# Fitting a nanobody to the strands and helical face of a restriction endonuclease

How can one binder cover greasy side chains while satisfying the acidic groups and backbone atoms beside them? That is the problem at this site on a Pseudonocardia restriction endonuclease, where strands adjoin a helical surface. Structures and binding effects here are model predictions, so experiments might show something different.

The target, possibly one domain of the enzyme: MPPDPDRPRYTATVRRDGEFWLIHIPERDIYTQARFEGEVELMGRDVLAIEDDVAPDSFDLDIVYE

The starting nanobody: QVQLVESGGGSVQAGGSLRLSCAASGYTDSINVMGWFRQAPGKEREGVAALSRNVDLTYYADSVKGRFTVSLDNAKNTVYLQMNSLKPEDTALYYCAAWERPYIILRSTRPVDYWGQGTQVTVSA

The two are predicted to dock like this:
């Protein structure tokens, strides 16, 4: 089946903070953290999924390092 | 099990200052966020301020930005709320809150795992 072009799209802005990575999703003004760079997308999707009560793969998430 | 004990509440005239303290004890290693909520009579409990223990981030409700400062003493497992330029609208029972999830969200009580008993702040006109 083709991708759904109307999928919601959000941004996760990411910056290093000490031993952690700070993740901000401006469209919802929510924050989370990652212990290492490899889990940044997972953590961003998790907080947004909980905030919106949706599946974590039901939207696009653009990761932007600052 | 985590226990949170608030202190520092009281009565003050508008424009005054108070400093709240909340000491955490017990199994505190799992706590990622500590913060403060408040509840005025007849209203829902609302978020005031929170900070992460892991990243250098503090978060404030719009109504208190510039007047309140949240801070943490990790050696004492104690979070503080410095309240300046107090207004009658700040009158409420103030609760210390802590949670294990790394969410920094004040719009909901859903993330909160542990609550203190509350300390009363009363601001007279």
């Amino acid at each position: 089946m083709p991708p759904d072009p109307d999928r919601p799209r959000y941004t996760a802005t990411v910056r290093r903070d000490g031993e952690f990575w700070l993740i901000h999703i401006p469209e919802r003004d929510i924050y989370t953290q990652a212990r290492f760079e490899g889990e940044v997308e997972l953590m961003g999707r998790d907080v947004l999924a909980i905030e919106d009560d949706v599946a974590p793969d039901s939207f696009d998430l653009d990761i932007v390092y600052e | 099990q985590v226990q949170l004990v608030e202190s520092g509440g009281g009565s003050v005239q508008a424009g005054g200052s108070l400093r709240l303290s909340c000491a955490a004890s017990g199994y505190t290693d799992s706590i990622n966020v500590m913060g403060w909520f408040r509840q005025a009579p007849g209203k829902e409990r609302e978020g005031v301020a929170a900070l992460s223990r892991n990243v250098d981030l503090t978060y404030y409700a719009d109504s208190v930005k510039g007047r309140f400062t949240v801070s943490l003493d990790n050696a004492k497992n104690t979070v503080y709320l410095q309240m300046n330029s107090l207004k009658p609208e700040d009158t409420a029972l103030y609760y210390c809150a802590a949670w294990e999830r790394p969410y920094i969200i004040l719009r909901s009580t859903r993330p909160v795992d542990y609550w203190g008993q509350g300390t009363q702040v009363t601001v007279s006109a």

Numbering is sequential along each chain, without antibody conventions. Each candidate is compared with the parent sequence, the best design up to that point.

## CDR2 and CDR3 along the strands

Does the candidate with V55R and D56E gain or lose predicted affinity?

Prediction: It loses affinity. In the parent's CDR2, V55 rests against target D17 and F20, and the backbone of D56 hydrogen-bonds to D17. The candidate has no reliable pose, and neither change can be blamed alone.

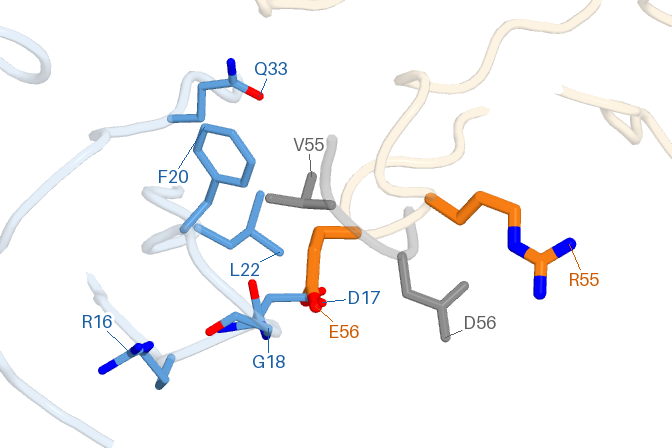
V55R and D56E, laid onto the parent's pose near target D17, F20 and L22, with old side chains gray, new ones orange and target residues blue. These views use one predicted model apiece and draw its polar contacts as dashes; the text counts only contacts that most of the models share.

Is it true that Y103F with I104G would leave modelled binding unaffected?

Prediction: No, binding would drop. In CDR3, Y103 covers target V47 and I50, while I104 lies against target Y31 and pairs with its backbone. Removing a hydroxyl and a whole side chain together leaves the pose uncertain, so their effects cannot be separated.

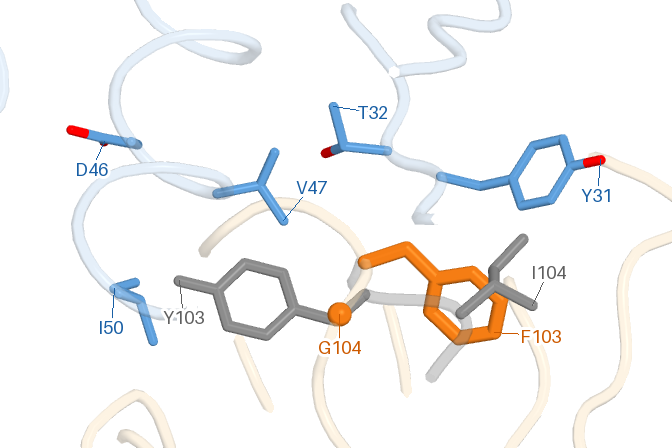
Y103F and I104G beside target Y31, V47 and I50.

Is the P102N candidate expected to bind less well than the parent sequence?

Prediction: Yes, less well. Binder P102 touches target Q33 and M43 and makes a backbone hydrogen bond to T32. With asparagine, no trustworthy pose emerges. Proline's ring may hold CDR3 in a shape that fits.

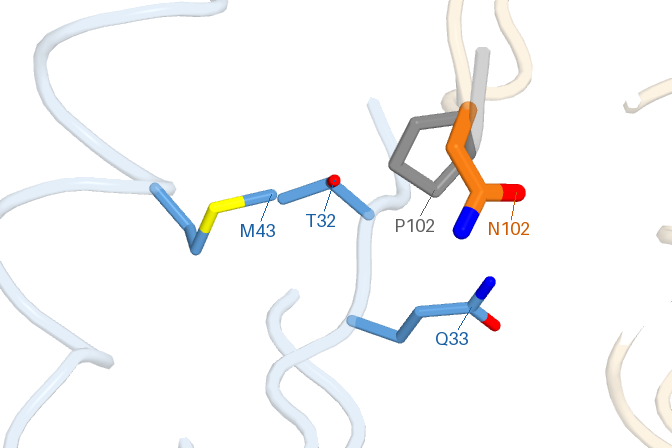
P102N beside target T32, Q33 and M43.

Does Y59I leave predicted binding unchanged?

Prediction: No, binding goes up greatly. In CDR2, Y59 hydrogen-bonds to target D29 and lies against both D29 and Y31. Isoleucine keeps only the Y31 contact. A compact nonpolar group may suit that ring while leaving the acid free to meet water. Y59I joins the parent sequence.

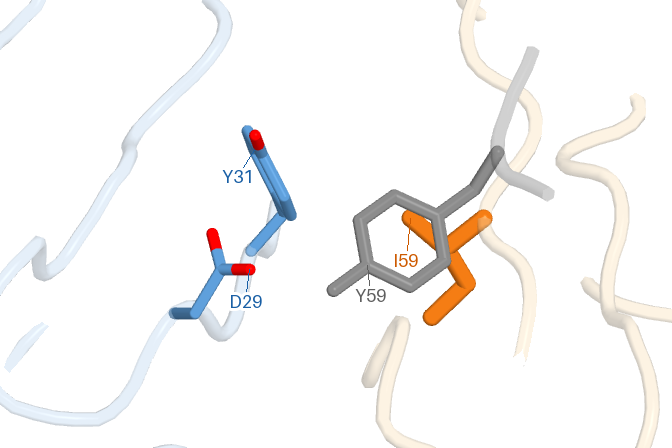
Y59I beside target D29 and Y31.

## The flanks, at positions 110 and 56

Assume R110S is introduced. Is binding predicted to drop?

Prediction: Yes, it drops. In CDR3, R110 forms a salt bridge with target D53 and a hydrogen bond to the backbone of target I50. Serine makes no lasting contact, and binder P111 leaves I50. New contacts elsewhere, including a hydrogen bond from binder T109 to target E51, apparently fail to compensate.

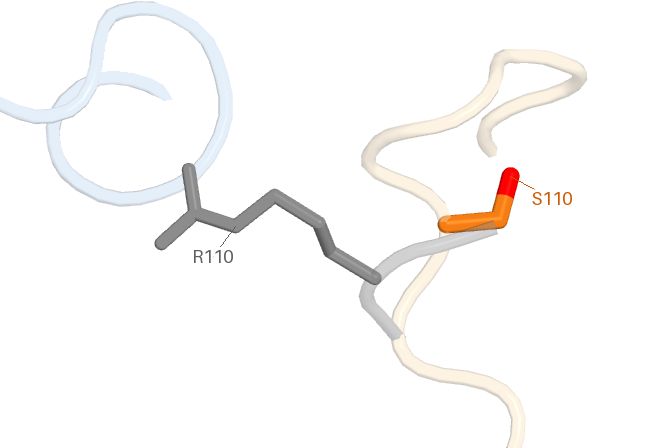
R110S, with the old binder laid onto the new pose and no target residue close enough to draw.

Does the D56K candidate gain or lose computed affinity?

Prediction: It loses affinity. The backbone bond to target D17 disappears, and lysine only grazes target Q33. The pose shifts, taking binder N54 off F20 and Q33. Although the target is acidic here, the positive charge finds no partner.

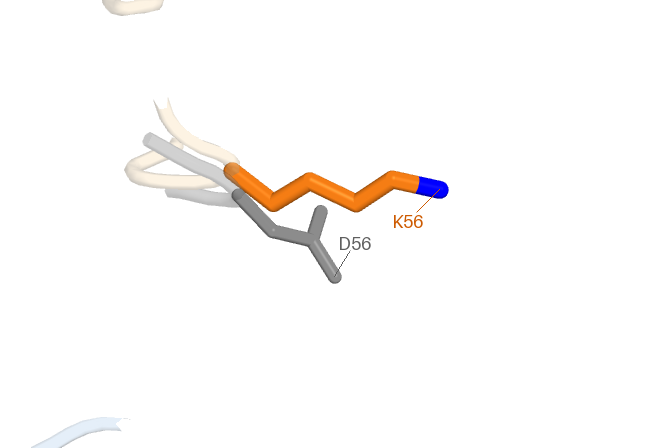
D56K, with the old binder laid onto the new pose and no target residue close enough to draw.

Is it true that D56G would leave modelled binding unaffected?

Prediction: No, binding would drop sharply. Glycine loses the bond to target D17, binder V55 trades target L22 for Q33, and binder P102 loses its bond to T32. Since D56 binds through its backbone, its side chain may serve mainly to shape CDR2.

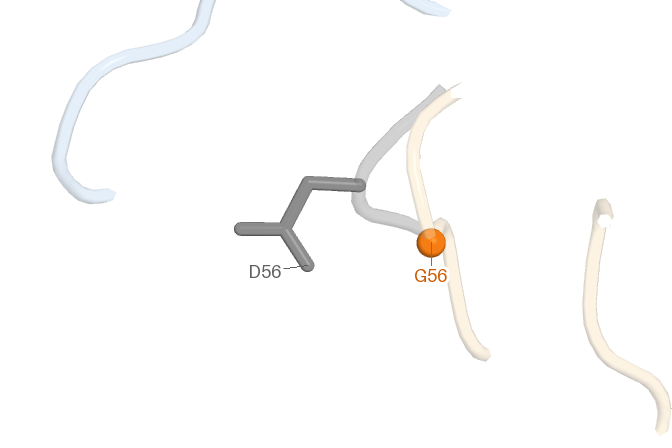
D56G, with the old binder laid onto the new pose and no target residue close enough to draw.

Is the R110L candidate expected to bind less well than the parent sequence?

Prediction: No, about as well. Like serine, leucine gives up the links to target I50 and D53, while binder S52, N54 and P102 gain hydrogen bonds to target Q33. The salt bridge thus seems dispensable, and the contacts do not clearly explain why leucine fares better than serine. The parent keeps R110.

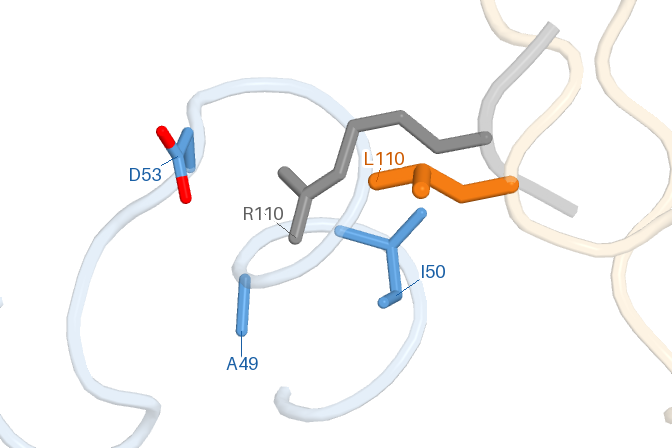
R110L beside target A49, I50 and D53.

## Around target Y31 and T32

Does L57M leave predicted binding unchanged?

Prediction: No, binding goes down steeply. In CDR2, L57 rests on target Y31, and methionine reaches L22 and T32 as well. However, binder I104 loses its packing against Y31, and binder I105 leaves I30. The longer side chain may unseat CDR3.

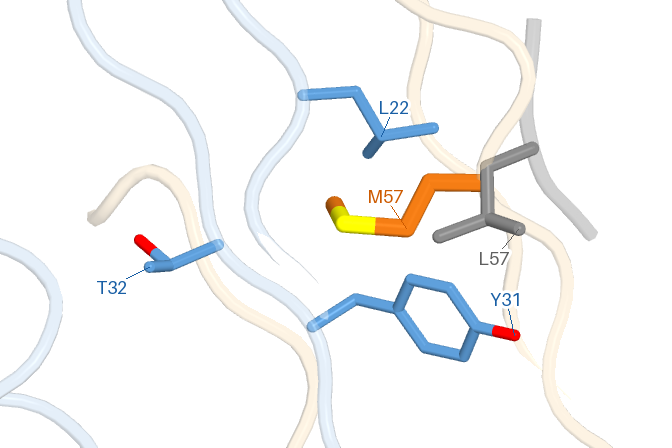
L57M beside target L22, Y31 and T32.

Assume P102A is introduced. Is binding predicted to drop?

Prediction: Yes, by a large margin. Alanine still touches target Q33 but loses M43 and the backbone bond to T32. Binder Y103 and P111 also lose contact with target D46 and I50, respectively, which fits the idea that proline organizes the loop.

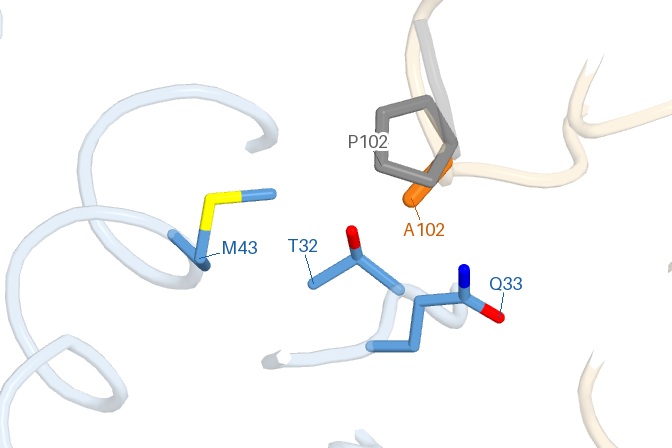
P102A beside target T32, Q33 and M43.

Does the L57F candidate gain or lose computed affinity?

Prediction: It loses affinity. Phenylalanine keeps target Y31 and adds L22, but binder V55 loses its own contact with L22. As with methionine, extra reach seems to come at a neighbor's expense.

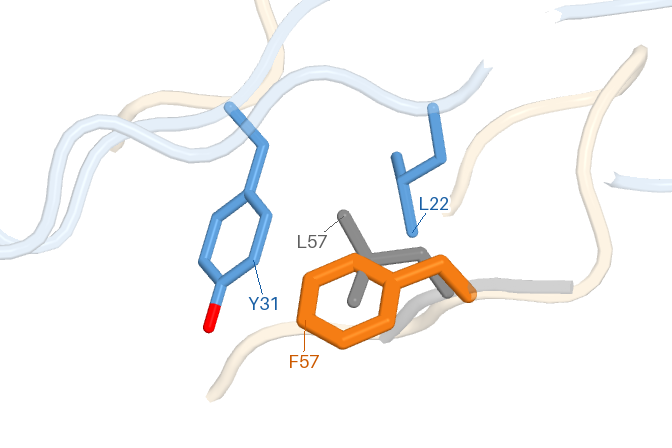
L57F beside target L22 and Y31.

## The helical face

Is it true that Y103M would leave modelled binding unaffected?

Prediction: Yes, essentially unaffected. Methionine covers target D46, V47 and I50 as tyrosine does, suggesting that an aromatic ring is optional. Binder D56 and P102 lose their backbone bonds with no evident net cost, so those bonds alone probably do not explain the earlier losses. The parent keeps Y103.

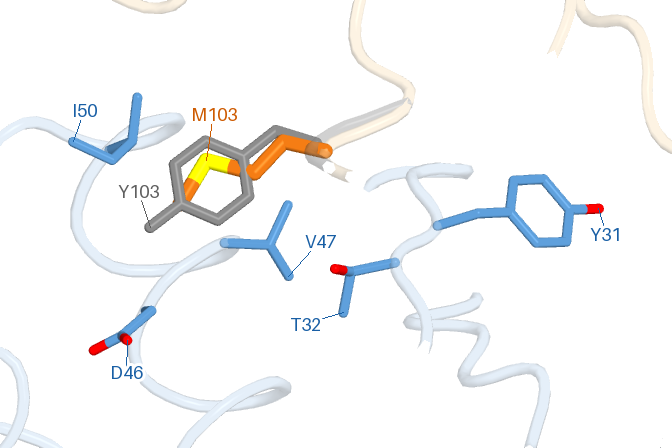
Y103M beside target D46, V47 and I50.

Is the I105M candidate expected to bind less well than the parent sequence?

Prediction: No, it binds better. In CDR3, I105 touches only target I30. Methionine keeps that contact and extends to V47, I50 and E51, so its flexible, unbranched chain probably fills space between strand and helix. I105M is carried forward.

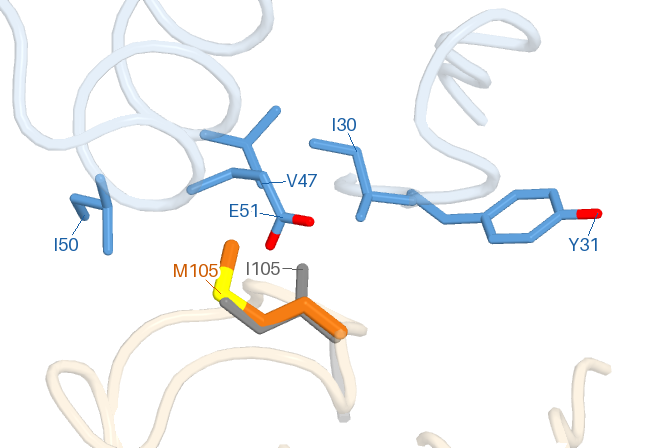
I105M beside target I30, V47, I50 and E51.

Does Y103I leave predicted binding unchanged?

Prediction: No, binding goes down. Isoleucine holds target V47 and I50 but no longer reaches D46. Shorter and branched near the backbone, it may cover the helix less well than tyrosine or methionine. The parent stays as it is.

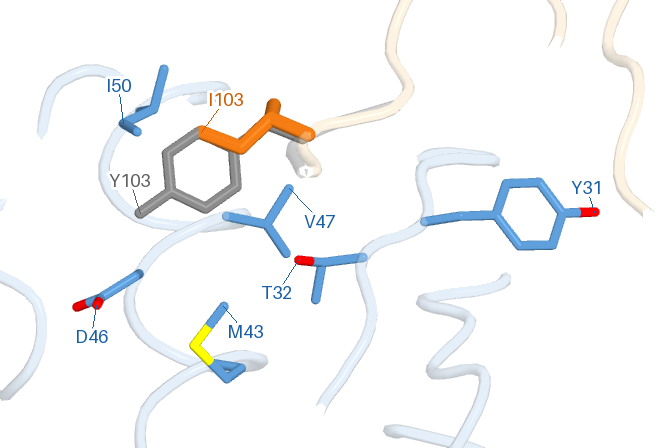
Y103I beside target D46, V47 and I50.

## Around target Q33 and Y31

Assume N54D and I104M are introduced together. Is binding predicted to drop?

Prediction: No, it rises. In CDR2, D54 keeps asparagine's contacts with target F20 and Q33 and adds a hydrogen bond to Q33, whose amide can donate to a carboxylate. M104 preserves both the packing and the backbone pairing with target Y31, while binder Y103 slips off D46. The new bond may help, but neither change is tested alone. Both enter the parent sequence.

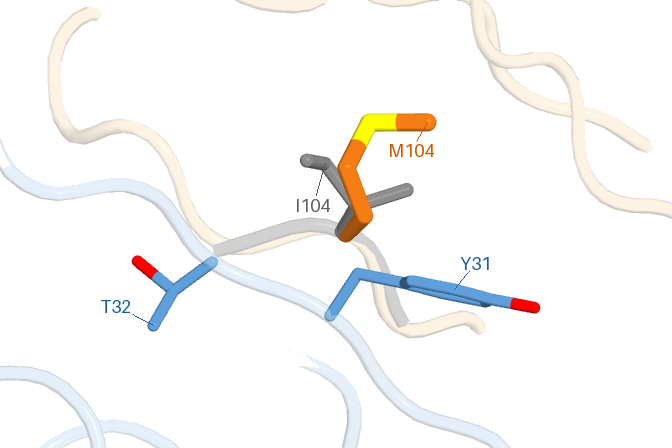
I104M beside target Y31 and T32.

Does the P102I candidate gain or lose computed affinity?

Prediction: It loses a great deal. Isoleucine retains the bond to target T32 and the Q33 contact, but misses M43. Binder D54 lets go of Q33, and binder R107 loses its bond to the backbone of target R28. New polar links to target D46 and D53 do not rescue it. Nonpolar bulk seems no substitute for proline's ring.

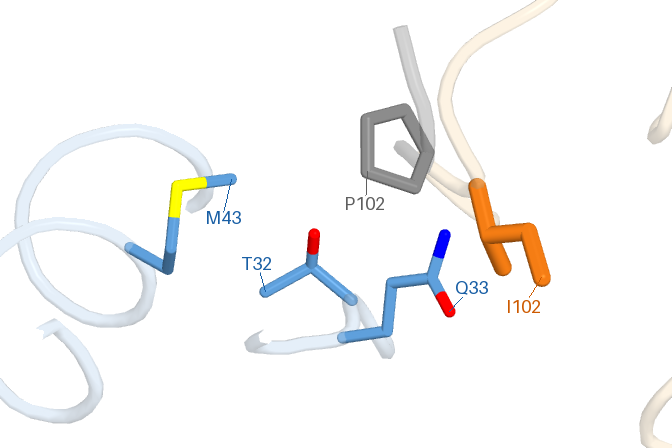
P102I beside target T32, Q33 and M43.

## What the site favors

The best design carries N54D, Y59I, I104M and I105M. It has a confidently modelled interface and is predicted to bind far better than the starting nanobody.

Its sequence: QVQLVESGGGSVQAGGSLRLSCAASGYTDSINVMGWFRQAPGKEREGVAALSRDVDLTIYADSVKGRFTVSLDNAKNTVYLQMNSLKPEDTALYYCAAWERPYMMLRSTRPVDYWGQGTQVTVSA

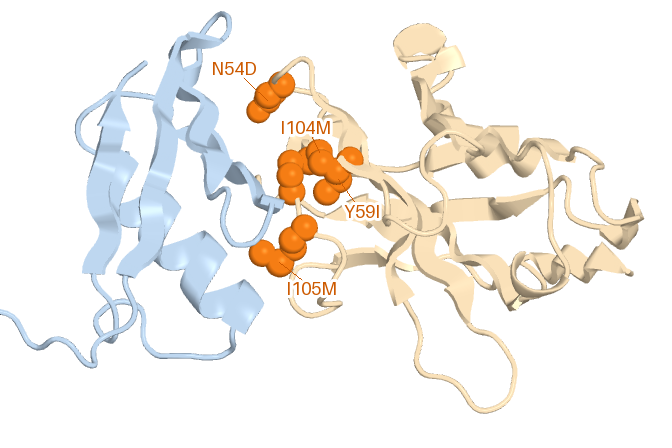
The final complex, with the target pale blue, the binder pale orange and side chains that differ from the start shown as orange spheres.

The predictions favor nonpolar side chains of the right shape. Around target Y31, that means leucine at binder position 57, isoleucine at 59, and methionine or isoleucine at 104, where the backbones pair. Toward the helix, they favor methionine at 105 and a long side chain, tyrosine or methionine, at 103. Proline at 102 outperforms every replacement tried.

Polar contacts border this core. Binder D54 bonds to target Q33, though its benefit is seen only alongside M104, and binder R107, never varied, pairs with target E51. Position 56 favors aspartate even without a steady contact in the final model, while 110 accepts arginine or leucine.

The predictions argue against lysine or glycine at 56, methionine or phenylalanine at 57, isoleucine at 103 and serine at 110, as well as the pairs V55R with D56E and Y103F with I104G. Extra reach appears to pay only when it leaves neighboring residues seated.